Fitting an antibody Fv to holo-[acyl-carrier-protein] synthase

This site on holo-[acyl-carrier-protein] synthase, from Betaproteobacteria incertae sedis, asks a binder to handle two kinds of chemistry at once. Its helices mix greasy phenylalanines with charged arginines, while a neighbouring glycine-rich loop offers mostly bare backbone. The Fv has to cover the hydrophobic surface without stranding the polar groups around it. All structures and binding changes here are computed by a model that scores predicted interfaces, and none is measured.

Target sequence: MIYGIGTDIVTISRIDKPLQRFGERFTARFLSAVERQSPPAQALQAAWVAKRFAAKEAFLKALGMGLAGPVRLVDLTICHDTAGRPYFEYTPSVAALLAERSIKTIHLSISDEQTLACAFVVMEC

Starting Fv: VH: QVQLVQSGAEVKKPGSSVKVSCKASGYSIKNYYMHWVRQAPGQGLEWIGYIFARDGSAEYNQKFKDKATITADESTNTAYMELSSLRSEDTAVYYCARGLGSTAYWGQGTLVTVSS VL: DIQMTQSPSTLSASVGDRVTITCSASSSDDNFHWYQQKPGKAPKLLIYTVFILQSGVPARFSGSGSGTEFTLTISSLQPDDFATYYCHQAYRGLNTFGQGTKVEVK

Folding the sequences together gives this model.
């Protein structure tokens, strides 16, 4: 059964501008500590950051939350399996919230084009 | 097109109660948090609380825990906020809002006037 | 719990002016946002996550933050920008708005 669906589309330039100006002060607002430890080469960072922001926004939307809810973007980590498929890891507090709602499986898909990053999240219960 | 339509203005006496409705269309309220925010005349915004309609769980600003009760009815796709023991300082415009983040939608506001 | 101080309360400005509004928040780990409100209207989101401009918002608006201090800047004030501005902070599901800054015609 589908618990919720979330999508988000991010214009990469809206990420690139604050990234260029503020660097880690900007990304610390939404990237987990793990994600901040191994950023890609600078030329690739805007798209890389935009994809993670879109994925995390889509996660919150699938839960019916906005940025005013109890889940923080820094509580989420975008990981990739051996086939390169993206998935979420999250803090114990987020895991407990997901368990309370009987959410068993979370699917994540991420795509980007020249100027846009897009993420799609499906949560099953 | 997501839309939140609130009930009409109310004039109430001190000590009474009022229940403001917020009817959602274009989405199911059980899937999203609904927030309530008030604004007294000439004053700023105050967050009252939110509800997650699927399980009925609510969170309140401590200031409003004994004043406000937030509920939802998913069969009518409507959220409610009841204010008890009204005082003149409760005179305000009351807003419902789906999410306060990047995809927030706001109701048109409901004026509640408390006067003797 | 959450403490948020917004300044100034009122700001008189002319078209073309650079306008800066500040908020002090209780924690640097909080989600932090800016809203615009015109009389008789619901608030409108301008900037979310300290730095990100909401879609459809003019580029003259920008946000910044360092530690617990956050700013909203309007680089060249336009007639449509005379309004009241609120900062907003969320922490563990609890939400607080600043007391507001009214930007009015000088």
């Amino acid at each position: 059964m589908i618990y919720g669906i979330g999508t988000d589309i991010v214009t990469i330039s809206r990420i690139d501008k604050p990234l260029q100006r503020f660097g880690e002060r900007f990304t610390a607002r939404f990237l987990s500590a793990v994600e901040r430890q191994s950023p890609p080469a600078q030329a690739l960072q805007a798209a890389w950051v935009a994809k993670r922001f879109a994925a995390k926004e889509a996660f919150l939307k699938a839960l019916g939350m906005g940025l005013a809810g109890p889940v923080r973007l820094v509580d989420l980590t975008i990981c990739h399996d051996t086939a390169g498929r993206p998935y979420f890891e999250y803090t114990p507090s987020v895991a407990a919230l997901l368990a309370e709602r009987s959410i068993k499986t979370i699917h994540l898909s991420i795509s980007d084009e020249q100027t846009l990053a897009c993420a799609f999240v499906v949560m099953e219960c | 097109q997501v839309q939140l339509v609130q009930s009409g203005a109310e004039v109430k006496k001190p000590g009474s109660s009022v229940k403001v409705s917020c009817k959602a269309s274009g989405y199911s309220i059980k899937n999203y948090y609904m927030h309530w925010v008030r604004q007294a005349p000439g004053q700023g915004l105050e967050w009252i609380g939110y509800i997650f309609a699927r399980d009925g769980s609510a969170e309140y600003n401590q200031k409003f825990k004994d004043k406000a009760t937030i509920t939802a009815d998913e069969s009518t796709n409507t959220a409610y906020m009841e204010l008890s023991s009204l005082r003149s300082e409760d005179t305000a415009v009351y807003y419902c809002a789906r999410g306060l983040g990047s995809t927030a939608y706001w109701g048109q506001g409901t004026l509640v006037t408390v006067s003797s | 719990d959450i403490q948020m101080t917004q300044s100034p309360s009122t700001l008189s400005a002319s078209v073309g002016d650079r306008v800066t509004i500040t908020c002090s928040a209780s924690s640097s780990d909080d989600n932090f946002h800016w809203y615009q409100q015109k009389p008789g209207k619901a608030p409108k989101l301008l900037i979310y996550t300290v730095f990100i401009l909401q879609s459809g918002v003019p580029a003259r608006f920008s946000g910044s933050g360092s530690g617990t201090e956050f700013t909203l800047t309007i680089s060249s004030l336009q007639p449509d920008d005379f309004a009241t501005y609120y900062c907003h902070q969320a922490y563990r599901g609890l939400n607080t708005f600043g007391q507001g800054t009214k930007v009015e015609v000088k």

Numbering runs sequentially along each chain, not by an antibody scheme. Binder residues carry VH or VL, and unprefixed residues belong to the target. At the start, VL CDR-L2 lies against the helical patch around F22, F26 and F53, and both chains reach the loop from G64 to P70.

The first variant, VH N31D in CDR-H1, is predicted to bind far more weakly than the starting design. The asparagine makes a backbone-to-backbone hydrogen bond with G64, and with aspartate the model cannot place the Fv reliably. Aspartate has the same backbone, so that contact alone does not explain the loss.

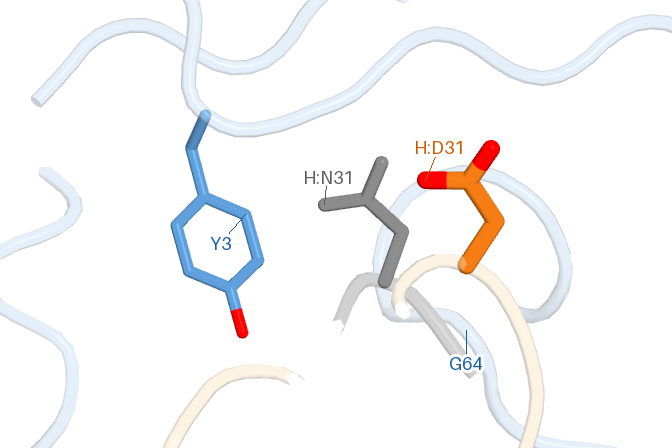
VH N31D is shown with Y3 and G64, with the old side chain gray, the new one orange and target residues blue. Only one of the repeated predictions is pictured each time, with dashes for its possible hydrogen bonds; the discussion ignores those that don't recur across predictions.

With VH F52P + VL D30K, the modelled interaction gets much weaker. VH F52 in CDR-H2 rests against Y3 and R101, and the backbone of VL D30 in CDR-L1 bonds to R29. No dependable complex emerges. Proline may distort its loop and lysine may repel R29, but the two effects cannot be separated.

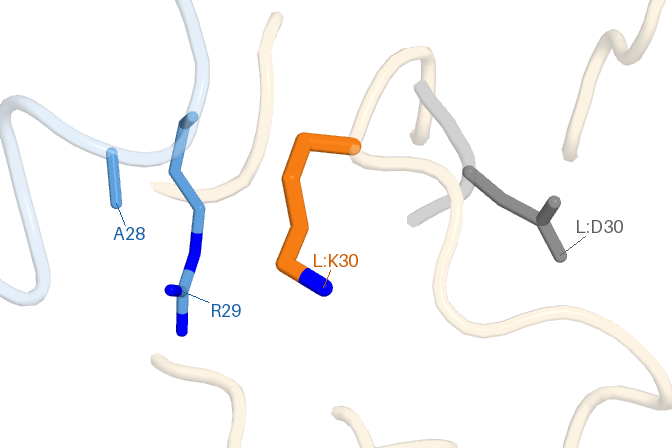
VL D30K is shown with A28 and R29.

VH N31P + VL F51L + VL I52M + VL A90V is predicted to be very harmful. These edits touch the G64 backbone bond, the CDR-L2 pair covering the phenylalanine patch, and the contact of VL A90 with A68. The binding mode becomes uncertain. Losing the VL F51 ring, which spans P18, F22, R25, F26 and R29, is one plausible cause among several.

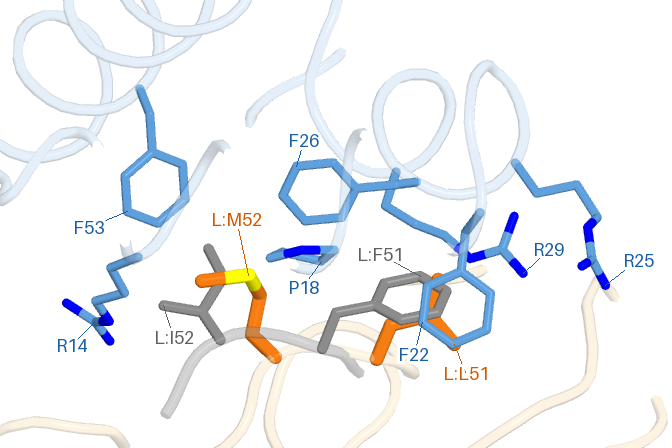
VL F51L and VL I52M are shown with P18, F22, R25, F26, R29 and F53.

VH F52M + VH L100W + VL D30S + VL L53F is far inferior by the score. Besides revisiting VH 52 and VL 30, it enlarges VH L100, which touches A68, and VL L53, whose backbone bonds to R14. The model finds no convincing arrangement. Crowding by the new rings is possible, though no edit is isolated.

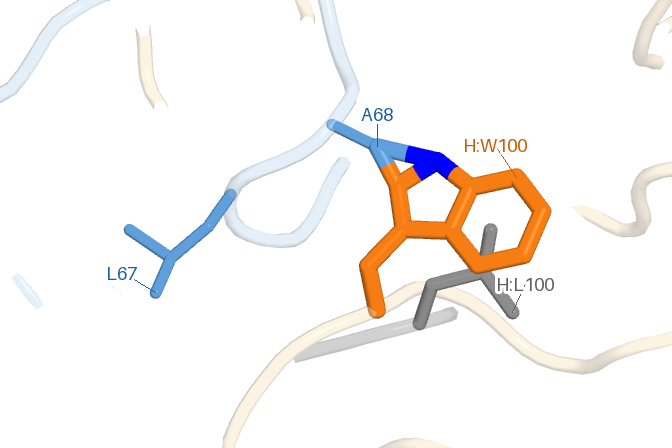
VH L100W is shown with L67 and A68.

For VH G99N in CDR-H3, the predicted effect is strongly positive. The glycine has no lasting target contact, whereas asparagine hydrogen-bonds to the G64 backbone and lies against M65 and G66. A short, neutral amide suits exposed peptide groups, which probably explains the gain. Elsewhere VL H33 gains a bond to the L67 backbone and VL R92 a salt bridge with D75, while VH L100 loses its packing with A68 and VH S102 its bond to E57. This becomes the best design so far, and VH G99N is carried forward.

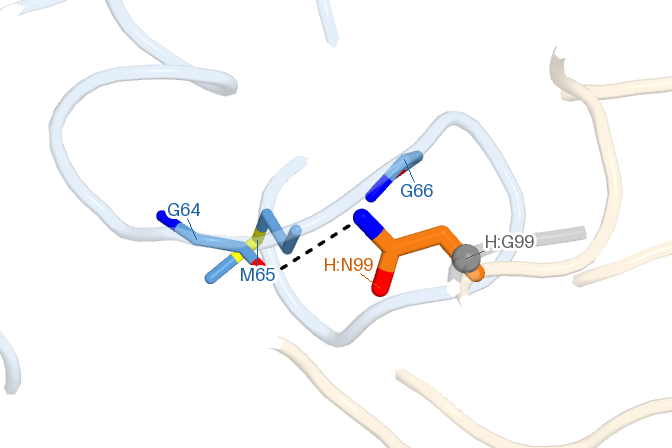
VH G99N is shown with G64, M65 and G66.

VH Y50I + VL T49W + VL F51Y + VL N95Y is predicted to bind much more weakly than that design. VH Y50 and VL T49 only graze the target, but VL F51 covers the aromatic patch and VL N95 bonds to the A68 backbone. The complex is no longer well defined. Added bulk or the loss of that amide could be responsible.

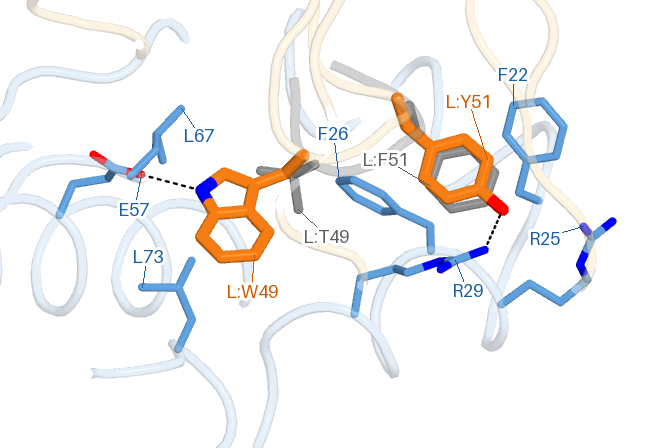
VL F51Y and VL T49W are shown with F22, R25, F26, R29, E57 and L67.

VH Y32H in CDR-H1 makes the modelled interaction weaker. Histidine sits more fully against G64 than tyrosine does, but VH Y33 loses its packing there, VH R54 its bond to the Y3 backbone, and VL R92 its salt bridge. The local gain seems to cost more elsewhere.

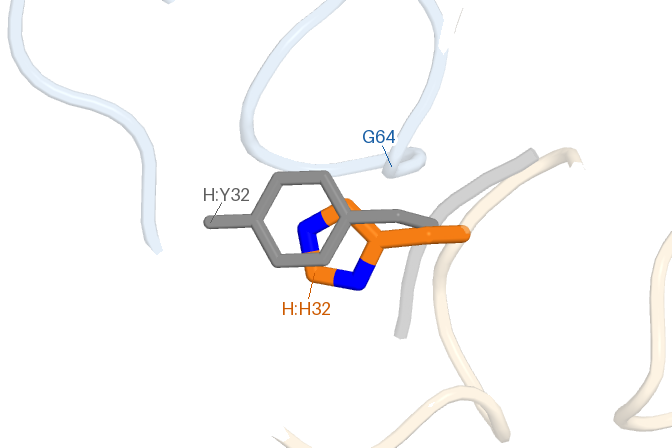
VH Y32H is shown with G64.

The predicted effect of VL G93F in CDR-L3 is strongly negative. The glycine bonds backbone to backbone with G69, and with phenylalanine there the model settles on no trustworthy complex. So close an approach probably leaves no room for a ring, or needs a conformation that glycine adopts more easily.

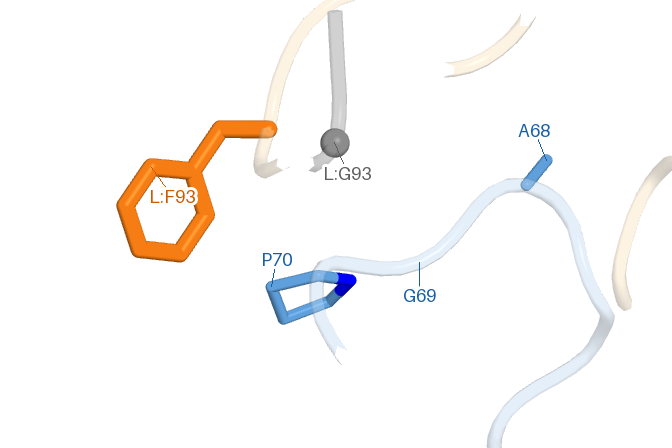
VL G93F is shown with A68, G69 and P70.

VH F52D + VL D30G is superior by the score. Aspartate gives up the ring's packing against R101 and only brushes it and Y3, though its charge complements the arginine. At VL 30, glancing contacts with R29 and R72 give way to a backbone bond with R29. Lost are the VH Y33 contact with P70, a VH L100 backbone bond with A68 and a VL D29 salt bridge with R72. Either edit could account for the net gain, and both join the best design so far.

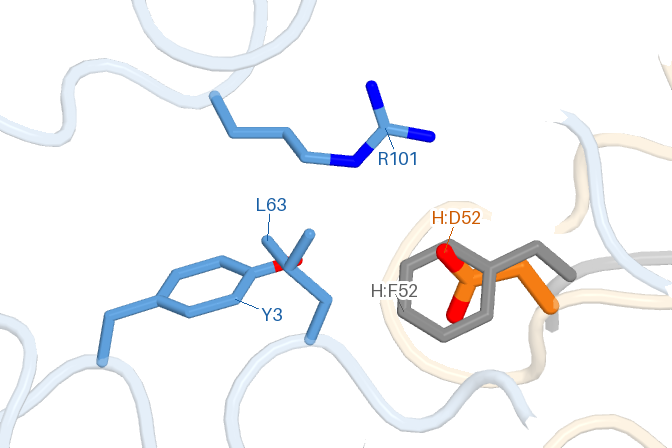
VH F52D is shown with Y3, L63 and R101.

VH Y33F + VL F32I is predicted to be harmless, with no real gain. Phenylalanine keeps the G64 backbone bond and the packing with G64 and M65, but lacks the hydroxyl that bonds to R101. Isoleucine drops the VL F32 contact with R29. VL N31 and VL H33 lose their bonds to L67, and VL N31 turns to R29, perhaps compensating. Neither edit is kept.

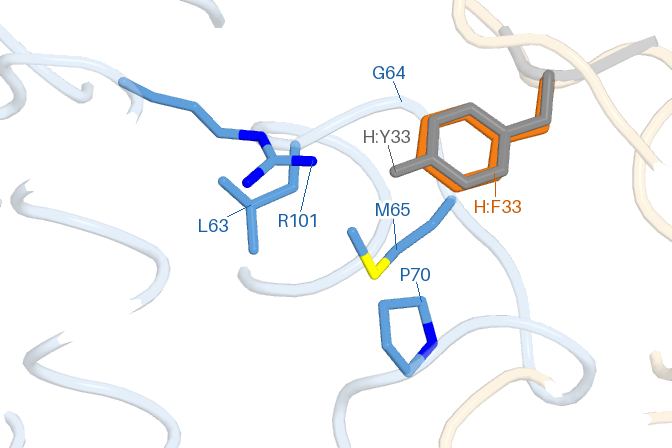
VH Y33F is shown with G64, M65, P70 and R101.

VH A104D in CDR-H3 leaves the modelled interaction about the same. Neither side chain engages the target, so the new charge presumably has little to act on. VL N31 picks up a contact with L67, but the edit is not retained.

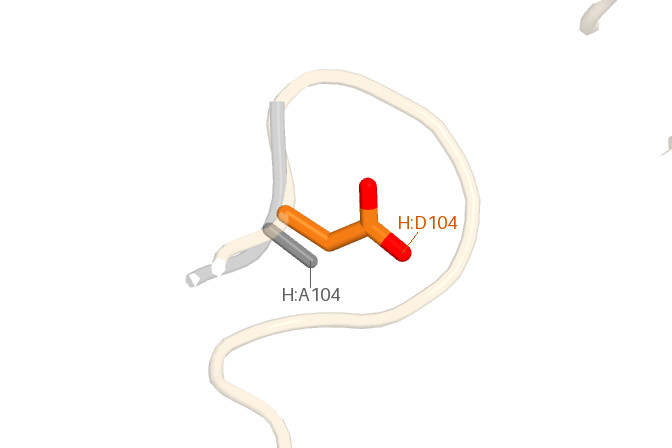
VH A104D is shown, with no target residue close enough to be drawn.

VH H35M is predicted to be very harmful. Methionine still touches A68, as histidine does, but the bonds from VH N99 to G64 and VL H33 to L67 disappear, along with VH Y33 packing against G64. The histidine may therefore help to position the residues that hold the target loop.

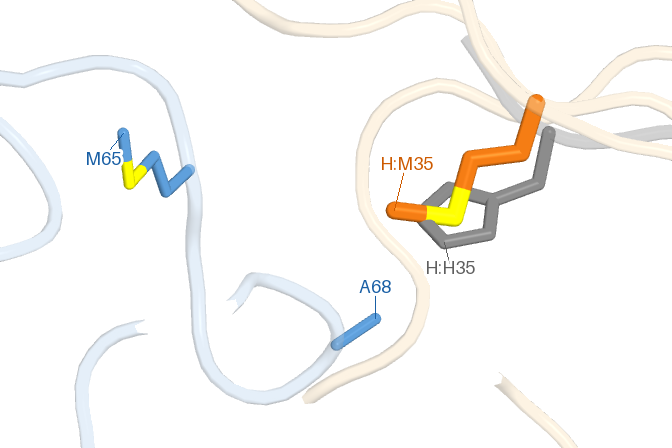
VH H35M is shown with M65 and A68.

VH Y32H + VH A53P + VH T103D + VL I52M is predicted to bind more tightly. VH 32 only skims G64 before and after, and VH 53 and VH 103 stay clear of the target. Methionine at VL 52 keeps F26 and F53 and adds I15, as a longer, flexible hydrophobic chain might. That is a tempting explanation, but it is not isolated, and VL I52M also appears in an earlier unfavourable combination. VH Y32H scores poorly alone on an earlier background, so it may be a passenger here. All four edits enter the best design so far.

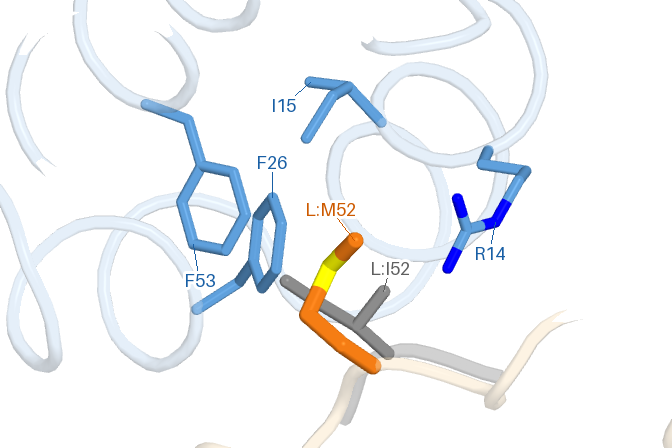
VL I52M is shown with R14, I15, F26 and F53.

With VH Y33K, the modelled interaction gets far weaker. Lysine retains the G64 backbone bond and the M65 contact, but loses packing against G64 and replaces the hydrogen bond to R101 with a nearby like charge. VH H35 also leaves A68. Since phenylalanine is tolerated in its paired variant, repulsion and the missing ring are likelier causes than the missing hydroxyl.

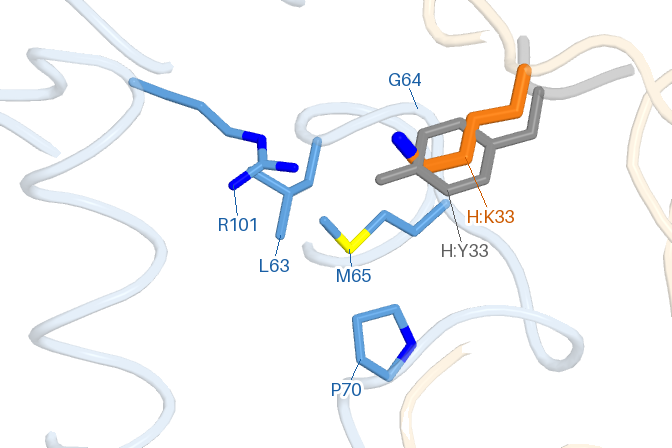
VH Y33K is shown with G64, M65, P70 and R101.

The best design overall carries VH Y32H + F52D + A53P + G99N + T103D and VL D30G + I52M. It is predicted to bind far more tightly than the start, and in its confidently modelled interface VH D52 forms a salt bridge with R101.

Final Fv: VH: QVQLVQSGAEVKKPGSSVKVSCKASGYSIKNHYMHWVRQAPGQGLEWIGYIDPRDGSAEYNQKFKDKATITADESTNTAYMELSSLRSEDTAVYYCARNLGSDAYWGQGTLVTVSS VL: DIQMTQSPSTLSASVGDRVTITCSASSSDGNFHWYQQKPGKAPKLLIYTVFMLQSGVPARFSGSGSGTEFTLTISSLQPDDFATYYCHQAYRGLNTFGQGTKVEVK

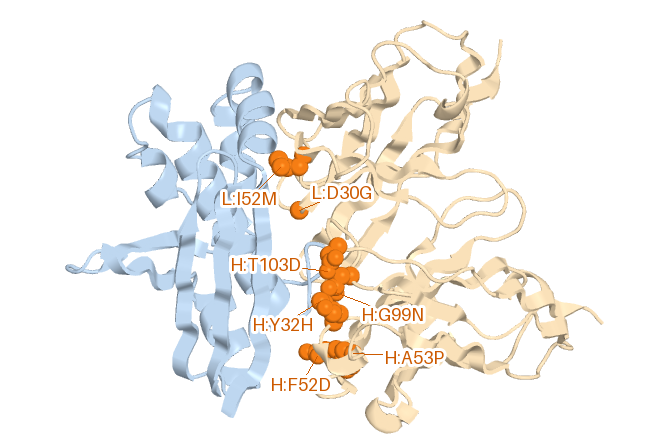
The final complex is shown with the target pale blue, the binder pale orange and side chains that differ from the start as orange spheres.

For this target, the predictions favor hydrophobic cover on the helices and close backbone recognition along the loop. VL Y48, VL F51 and methionine or isoleucine at VL 52 cover the patch around F22, F26 and F53. On the loop, the clearest gain is asparagine at VH 99, alongside an aromatic ring at VH 33, histidine at VH 35, and hydrogen bonds from VL N31, VL H33 and VL N95. Aspartate at VH 52 facing R101 and glycine at VL 30 beside R29 are favored as a pair. The predictions argue against positive charge at VH 33, a bulky replacement for VL G93, methionine at VH 35 and aspartate at VH 31.